A glutamate on one of the target's helices was the most distinctive residue of the site, an acidic side chain set beside a methionine and a pair of leucines. The target was an ArnR1-like winged helix-turn-helix domain-containing protein from Sulfolobaceae, possibly just one domain of it, with this sequence: MRRTRDDIISDILEAIDSKINRISSIMKNVNLSASLAKKYISMLAEEGLIQDDNGEYKLTEKGRKILEQLRNMRKMELELANIIYEVRKEPVVFHQFYSK

The binder was a nanobody of 126 residues, which began as: EVQLVESGGGLVQPGGSLRLSCAASGRTFRIPIMAWYRQAPGKGRELVAGINIISETKYADSVKGRFTISRDNAKNTLYLQMNSLRPEDTAVYYCAAVPDLLVNVERLRESDISYWGQGTLVTVSS

The predicted pose of the binder on its target:
């Protein structure tokens, strides 16, 4: 079962917002190898979504706004999936799995 | 798959206004960057404006102050309000989407675009 890049980013931002904000804790919570966690954290910091505060990562204002929008969009996806399930009586999977 | 459908193009006099819309559909509602490009006859396609999911924007210098990009994340709909139109704005306008959350709207390149609409013609006649 493969997560999208955006799902991994969302999980990291959620973890940091929940004070799971040291790299080792993020690795465990998001189920990432050390190399992947370092890669994503570096990219998120470069784009200004998180910042390092003495070994603890914090969301920036930009990171918080993006997380809020990702949460809202996820809510809409789940609401649509539930409506389709009620109409068709079949489970609906919105997220596509893909390689890499 | 994301499908993009533009609307709102047409014929307008110089100084007039048009509002373009682009409806995005598909199995994902996560479209990090949406943008408008345009292509005048005999010319290359160029960025008009881009916007990310938190409404940070980039505009081509030629349209700043006249055009306003906006989006509705709940509807996955992109808009372009075009005011003070000039004959040189005549072009086919394309909706574009970037599915990569970490692409920066300030550094948006045409090669980052994964999905294109069919285009809508805007003609500004003197």

All structures and binding effects described here were computed, and none was measured. Numbering runs sequentially along each chain and follows no antibody convention. Each candidate carried replacements in the nanobody and was compared with the template, the best design up to that point. The starting design, the first template, could not be placed on the target with confidence.

The first candidate changed isoleucine 54 to aspartate in CDR2, and predicted binding was reduced. A branched hydrocarbon had become a short acid, but neither version had a reliable pose, so no contact explained the loss.

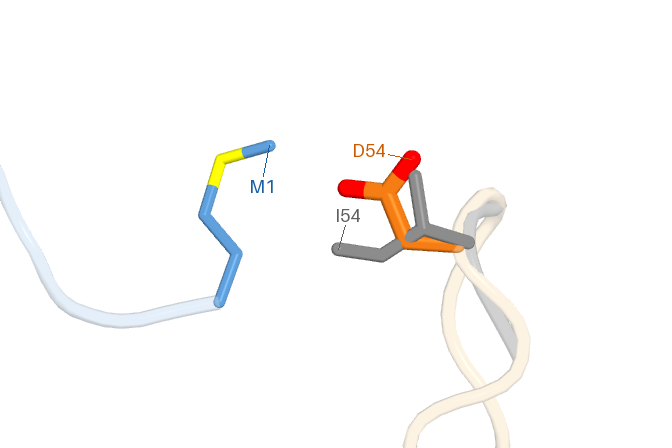
Isoleucine 54 to aspartate near target Met1, with the old binder laid onto the new pose, the old side chain gray, the new one orange and the target residue blue. In every panel, a dashed line is a polar contact in that particular model; the description keeps to bonds found in a majority of the models.

Next came phenylalanine 29 to histidine and isoleucine 31 to phenylalanine in CDR1, with asparagine 104 to tryptophan in CDR3. Predicted binding was reduced. The added aromatic bulk did not settle the nanobody on the target, and the three effects could not be separated.

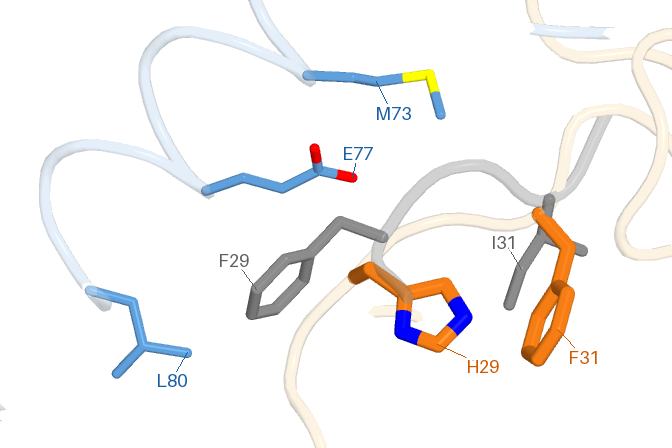
Phenylalanine 29 to histidine and isoleucine 31 to phenylalanine, with target Met73, Glu77 and Leu80.

Changing glutamate 106 to glycine in CDR3 left predicted binding essentially unchanged. The loop shed a negative charge and presumably gained flexibility, but its placement stayed uncertain and the replacement was not kept.

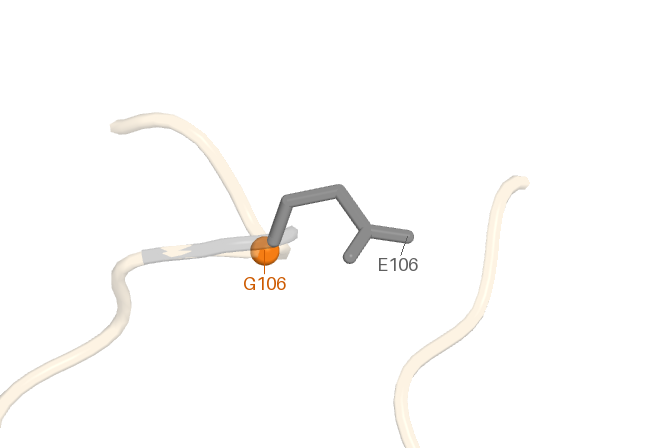
Glutamate 106 to glycine, with no target residue close enough to draw.

With proline 99 to valine, aspartate 100 to asparagine and glutamate 106 to arginine, all in CDR3, predicted binding was reduced. This made the loop more positive and removed a backbone constraint, without producing an interpretable interface.

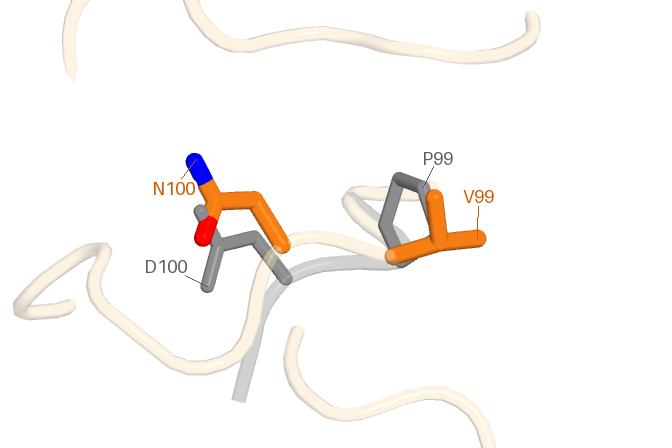
Aspartate 100 to asparagine and proline 99 to valine, with the old binder laid onto the new pose and no target residue in range.

A candidate combining arginine 27 to threonine and arginine 30 to methionine in CDR1 with leucine 101 to lysine in CDR3 showed reduced predicted binding. Positive charge had left one loop and appeared in another, and there was no dependable pose to say which mattered.

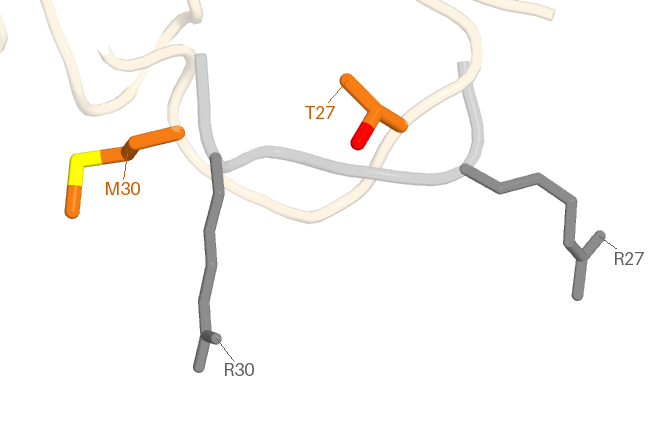
Arginine 30 to methionine and arginine 27 to threonine, with the old binder laid onto the new pose and no target residue in range.

Serine 55 to glycine in CDR2, together with proline 99 to arginine and leucine 101 to phenylalanine in CDR3, reduced predicted binding. CDR3 gained a charge and an aromatic ring, but the complex remained too uncertain to supply a reason.

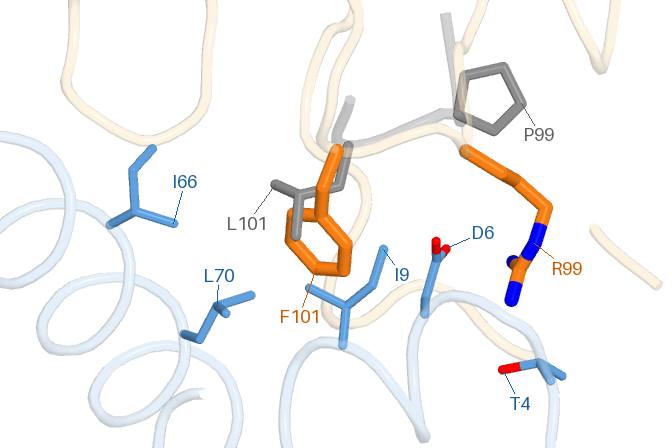
Leucine 101 to phenylalanine and proline 99 to arginine, with target Thr4, Asp6, Ile9, Ile66 and Leu70.

After arginine 30 to glycine, aspartate 100 to glycine and leucine 101 to phenylalanine, predicted binding was about the same. Stripping a charged side chain from each of CDR1 and CDR3 while adding the ring gave no settled pose, and the starting design remained the template.

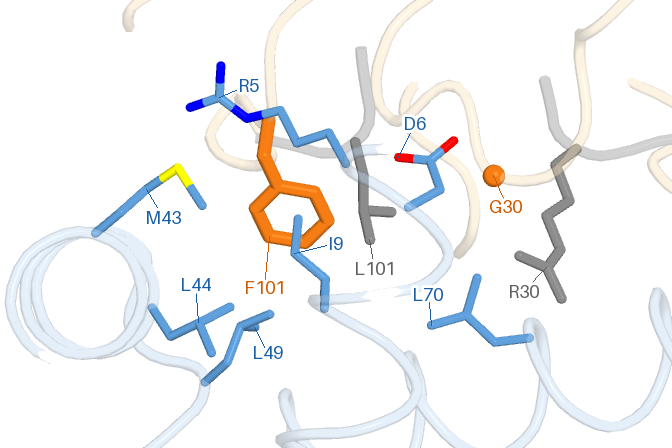
Leucine 101 to phenylalanine and arginine 30 to glycine, with target residues including Ile9, Met43, Leu44 and Leu49.

Leucine 101 to phenylalanine, glutamate 106 to glycine and serine 114 to aspartate, all in CDR3, improved predicted binding, and this candidate became the template. The nanobody now had a credible pose. Its Phe101 lay against target Ile9, Met43, Leu44, Glu47 and Leu49, a largely hydrophobic pocket well suited to a nonpolar ring. Gly106 and Asp114 made no persistent contact. Since neither the phenylalanine nor the glycine had brought a gain in earlier candidates, the credit belonged to the combination.

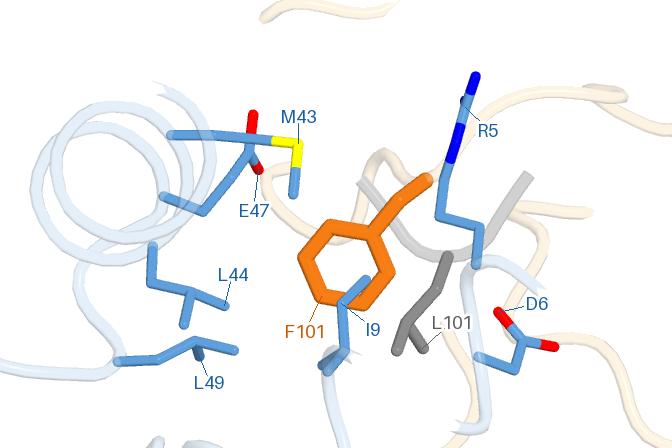
Leucine 101 to phenylalanine, with target Arg5, Asp6, Ile9, Met43, Leu44, Glu47 and Leu49.

Glycine 26 to methionine and threonine 28 to leucine in CDR1 were combined with arginine 107 to isoleucine in CDR3. Predicted binding was reduced, and the pose became uncertain. In the template, Gly26 had no lasting contact and Thr28 only grazed target Met73, whereas Arg107 formed salt bridges with target Glu46 and Glu47. Isoleucine cannot pair with those acids, which made it the likeliest cause, though it was not tested alone.

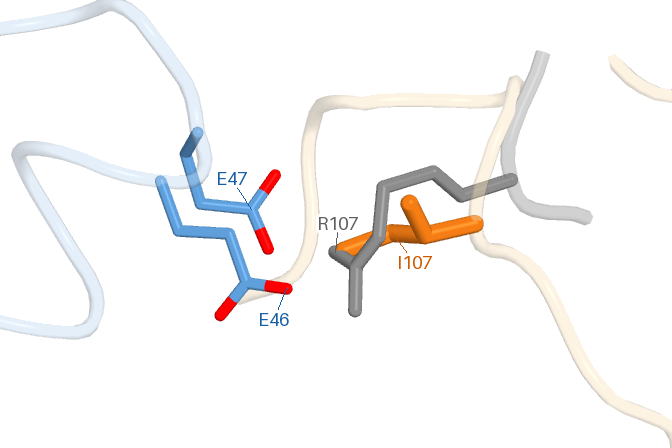
Arginine 107 to isoleucine, with target Glu46 and Glu47.

Phenylalanine 29 to proline and proline 32 to tryptophan in CDR1, with aspartate 100 to arginine in CDR3, greatly improved predicted binding, and all three were carried forward. Where Pro32 had made no stable contact, Trp32 hydrogen-bonded to target Asp6 and rested against Asp6, Ile66 and Leu70. An indole suits such a boundary, offering an NH to the acid and a broad face to the aliphatic residues. The nanobody's Arg30 also settled against target Leu70.

The other two positions gave up contacts. Pro29 lost the phenylalanine's light touch on target Met73 and Glu77, and Arg100 merely brushed target Arg5, with which the aspartate had formed a salt bridge. The contacts therefore pointed to the tryptophan, although changes in loop shape could have contributed.

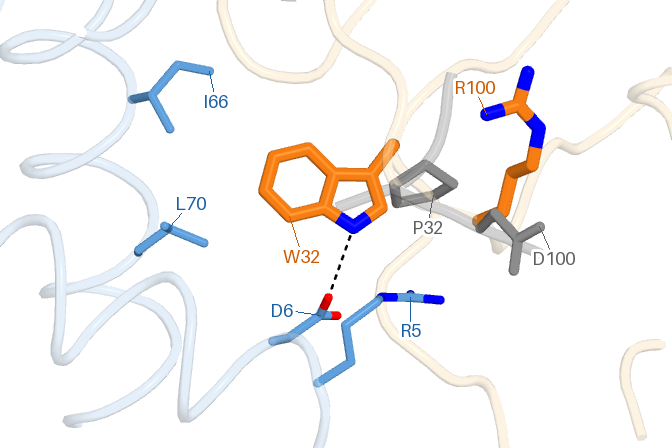
Proline 32 to tryptophan and aspartate 100 to arginine, with target Arg5, Asp6, Ile66 and Leu70.

When CDR3 received proline 99 to asparagine, phenylalanine 101 to alanine and asparagine 104 to lysine, predicted binding was sharply reduced and no reliable pose remained. Alanine would leave most of the Phe101 pocket empty, a plausible cause. However, Asn104 had made a backbone hydrogen bond to target Glu47, and that may have been disturbed too.

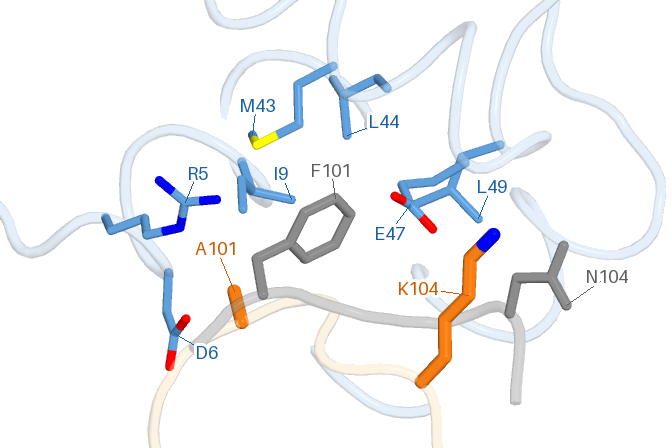
Phenylalanine 101 to alanine and asparagine 104 to lysine, with target residues including Ile9, Met43, Leu44 and Glu47.

On its own, proline 99 to valine improved predicted binding and gave a new template. Pro99 had no consistent contact, while Val99 made a backbone hydrogen bond to target Arg5. Removing the proline ring probably let the main chain adopt a better geometry for that bond. The gain came even though the nanobody's Trp32 lost its packing against target Ile66.

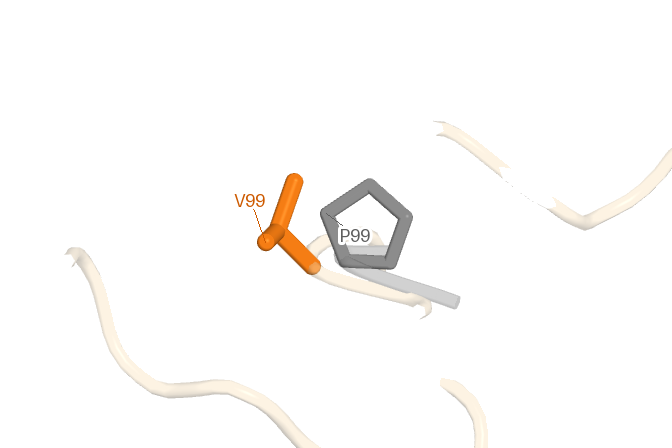
Proline 99 to valine, with no target residue close enough to draw.

Tryptophan 32 to tyrosine, isoleucine 54 to phenylalanine and asparagine 104 to arginine, one in each CDR, greatly reduced predicted binding. All three positions had engaged the target: Trp32 at Asp6 and Leu70, Ile54 at Lys65 and Ile66, and Asn104 at Glu47. The larger side chains at 54 and 104 may have crowded the interface, but the new pose was too uncertain to tell.

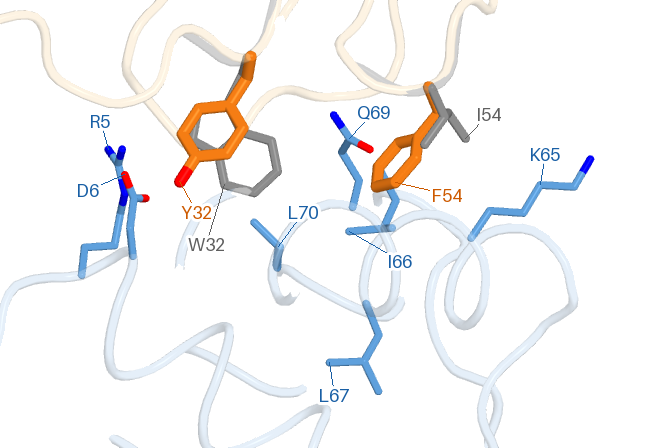
Tryptophan 32 to tyrosine and isoleucine 54 to phenylalanine, laid onto the template's pose, with target residues including Asp6, Lys65, Ile66 and Leu70.

Tryptophan 32 to tyrosine was then joined by lysine 58 to alanine in CDR2 and valine 103 to isoleucine in CDR3. Predicted binding was about unchanged, so the template stood. Tyr32 kept the hydrogen bond and packing with target Asp6 but lost Leu70. Ile103 kept target Ile66 while losing Leu49 and the backbone bond to Glu47, and position 58 made no regular contact in either form.

Elsewhere, Phe101 traded target Arg5 for Ile66, Val99 lost its bond to Arg5, and Arg30 left Leu70. Tyrosine seemed an adequate polar aromatic here, which shifted suspicion for the preceding loss toward positions 54 and 104.

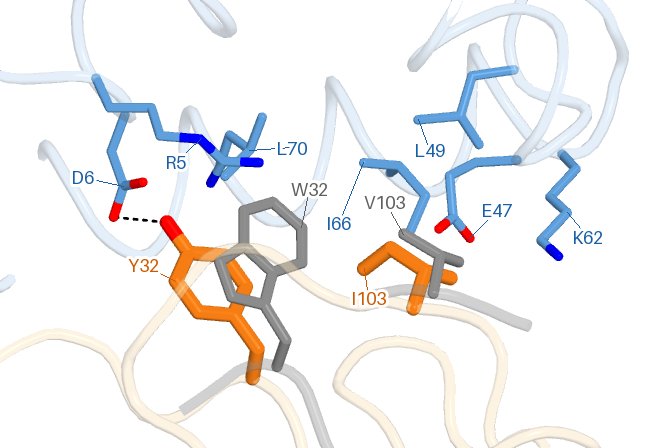
Tryptophan 32 to tyrosine and valine 103 to isoleucine, with target residues including Asp6, Glu47, Leu49, Ile66 and Leu70.

The single replacement phenylalanine 101 to tyrosine greatly reduced predicted binding and left no trustworthy pose. The template's ring had been surrounded by target Arg5, Ile9, Met43, Leu44, Glu47 and Leu49. As the only addition was a hydroxyl, the pocket probably lacked either the room for it or a partner to offset the cost of burying it.

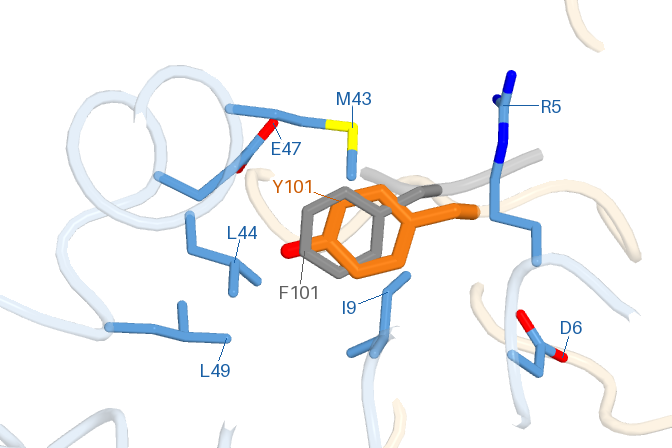
Phenylalanine 101 to tyrosine, with target residues including Ile9, Met43, Leu44 and Leu49.

With phenylalanine 101 to leucine, predicted binding was effectively unchanged, and the template kept phenylalanine. Leucine still reached target Ile9, Met43, Leu44 and Glu47, though not Arg5 or Leu49. The nanobody's Trp32 moved its packing from target Asp6 to Ile66, and its Asn73 and Val103 picked up target Met73 and Lys62, respectively. In this background, the pocket apparently needed hydrophobic bulk more than aromaticity.

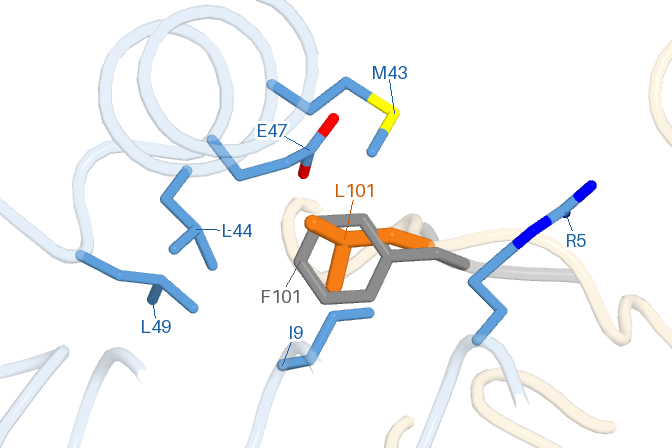
Phenylalanine 101 to leucine, with target Arg5, Ile9, Met43, Leu44, Glu47 and Leu49.

Combining tryptophan 32 to phenylalanine, phenylalanine 101 to leucine and, also in CDR3, arginine 109 to lysine reduced predicted binding and shifted the pose. Phe32 could not hydrogen-bond to target Asp6 through its ring and lay on Leu70 and Met73. Leu101 moved to target Asp6, Ile9 and Leu70, with backbone bonds to Arg5 and Asp6. New contacts, including the nanobody's Asn73 with target Gln69, came as Val99 and Val103 lost their backbone bonds. Because leucine alone had been tolerated and position 109 made no sustained contact, the missing donor at 32 was the most plausible cause.

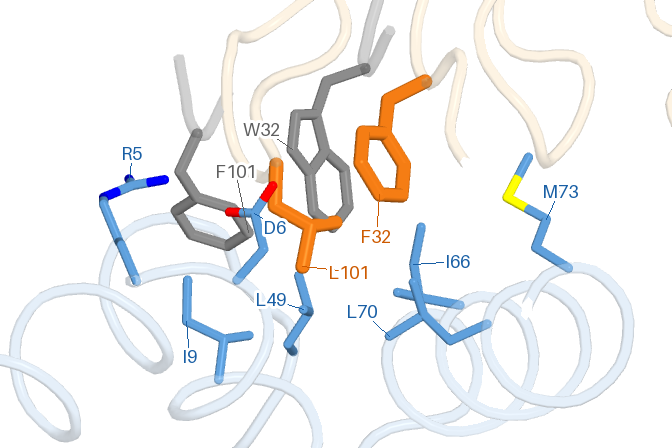
Phenylalanine 101 to leucine and tryptophan 32 to phenylalanine, with target residues including Arg5, Asp6, Ile9, Leu70 and Met73.

Another candidate carried tryptophan 32 to methionine, phenylalanine 101 to glutamate and arginine 107 to leucine. Predicted binding was greatly reduced, and the nanobody could no longer be placed reliably. Methionine offered no side-chain donor for target Asp6, glutamate would bring a charge into the greasy pocket beside target Glu47, and leucine could not keep the salt bridge to that same acid. Any of these could have contributed.

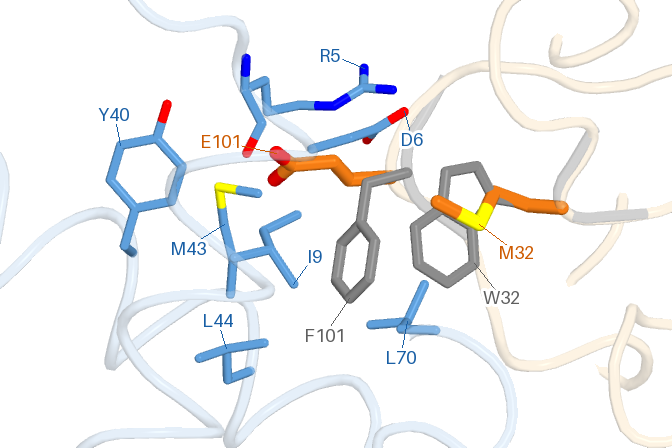
Phenylalanine 101 to glutamate and tryptophan 32 to methionine, laid onto the template's pose, with target residues including Asp6, Ile9, Tyr40, Met43 and Leu70.

Arginine 30 to valine, isoleucine 54 to tyrosine and valine 103 to tyrosine left predicted binding much reduced, with no dependable pose. Arg30 had stretched along target Leu70 and Met73 to a salt bridge with Glu77, despite the nearby positive charge of Arg74, and valine has neither that reach nor that charge. Ile54 and Val103 had both leaned on target Ile66, where two tyrosines may have been too bulky.

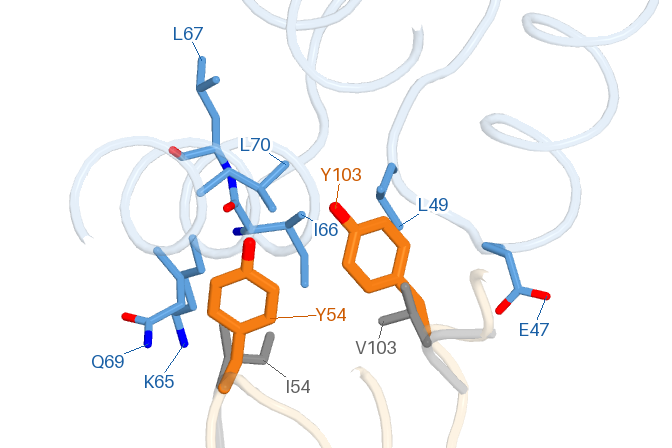
Valine 103 to tyrosine and isoleucine 54 to tyrosine, laid onto the template's pose, with target residues including Glu47, Leu49, Lys65 and Ile66.

The best design overall was the template established by proline 99 to valine, which differed from the start in carrying Pro29, Trp32, Val99, Arg100, Phe101, Gly106 and Asp114. Its predicted binding was greatly improved over the start, and its interface was modelled with moderate confidence. Its sequence was: EVQLVESGGGLVQPGGSLRLSCAASGRTPRIWIMAWYRQAPGKGRELVAGINIISETKYADSVKGRFTISRDNAKNTLYLQMNSLRPEDTAVYYCAAVVRFLVNVGRLRESDIDYWGQGTLVTVSS

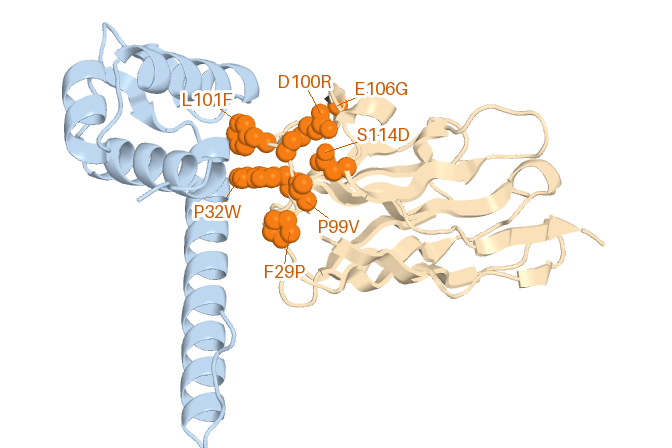
The whole final complex, with the target pale blue, the binder pale orange and the side chains that differ from the start as orange spheres.

The predictions favored a sizeable nonpolar side chain at binder position 101, in the pocket around target Ile9, Met43 and Leu44. Phenylalanine and leucine both served. At position 32 they favored an aromatic residue able to hydrogen-bond to target Asp6, with tryptophan retained and tyrosine tolerated in one combination. Valine was preferred to proline at 99, where a backbone bond reached target Arg5.

Around that core, target Glu47 was held by backbone bonds with Val103 and Asn104 and a salt bridge with Arg107. The binder's aliphatic Ile53, Ile54 and Val103 covered target Ile66, while its Arg30 and Glu56 paired with target Glu77 and Lys62, respectively.

The clearest thing to avoid was tyrosine at 101. On weaker evidence, from combined replacements, the predictions also disfavored a tiny or charged residue there, a side chain without a hydrogen-bond donor at 32, aromatic bulk at 54 or 103, long basic residues at 104, and the loss of arginine at 30 or 107.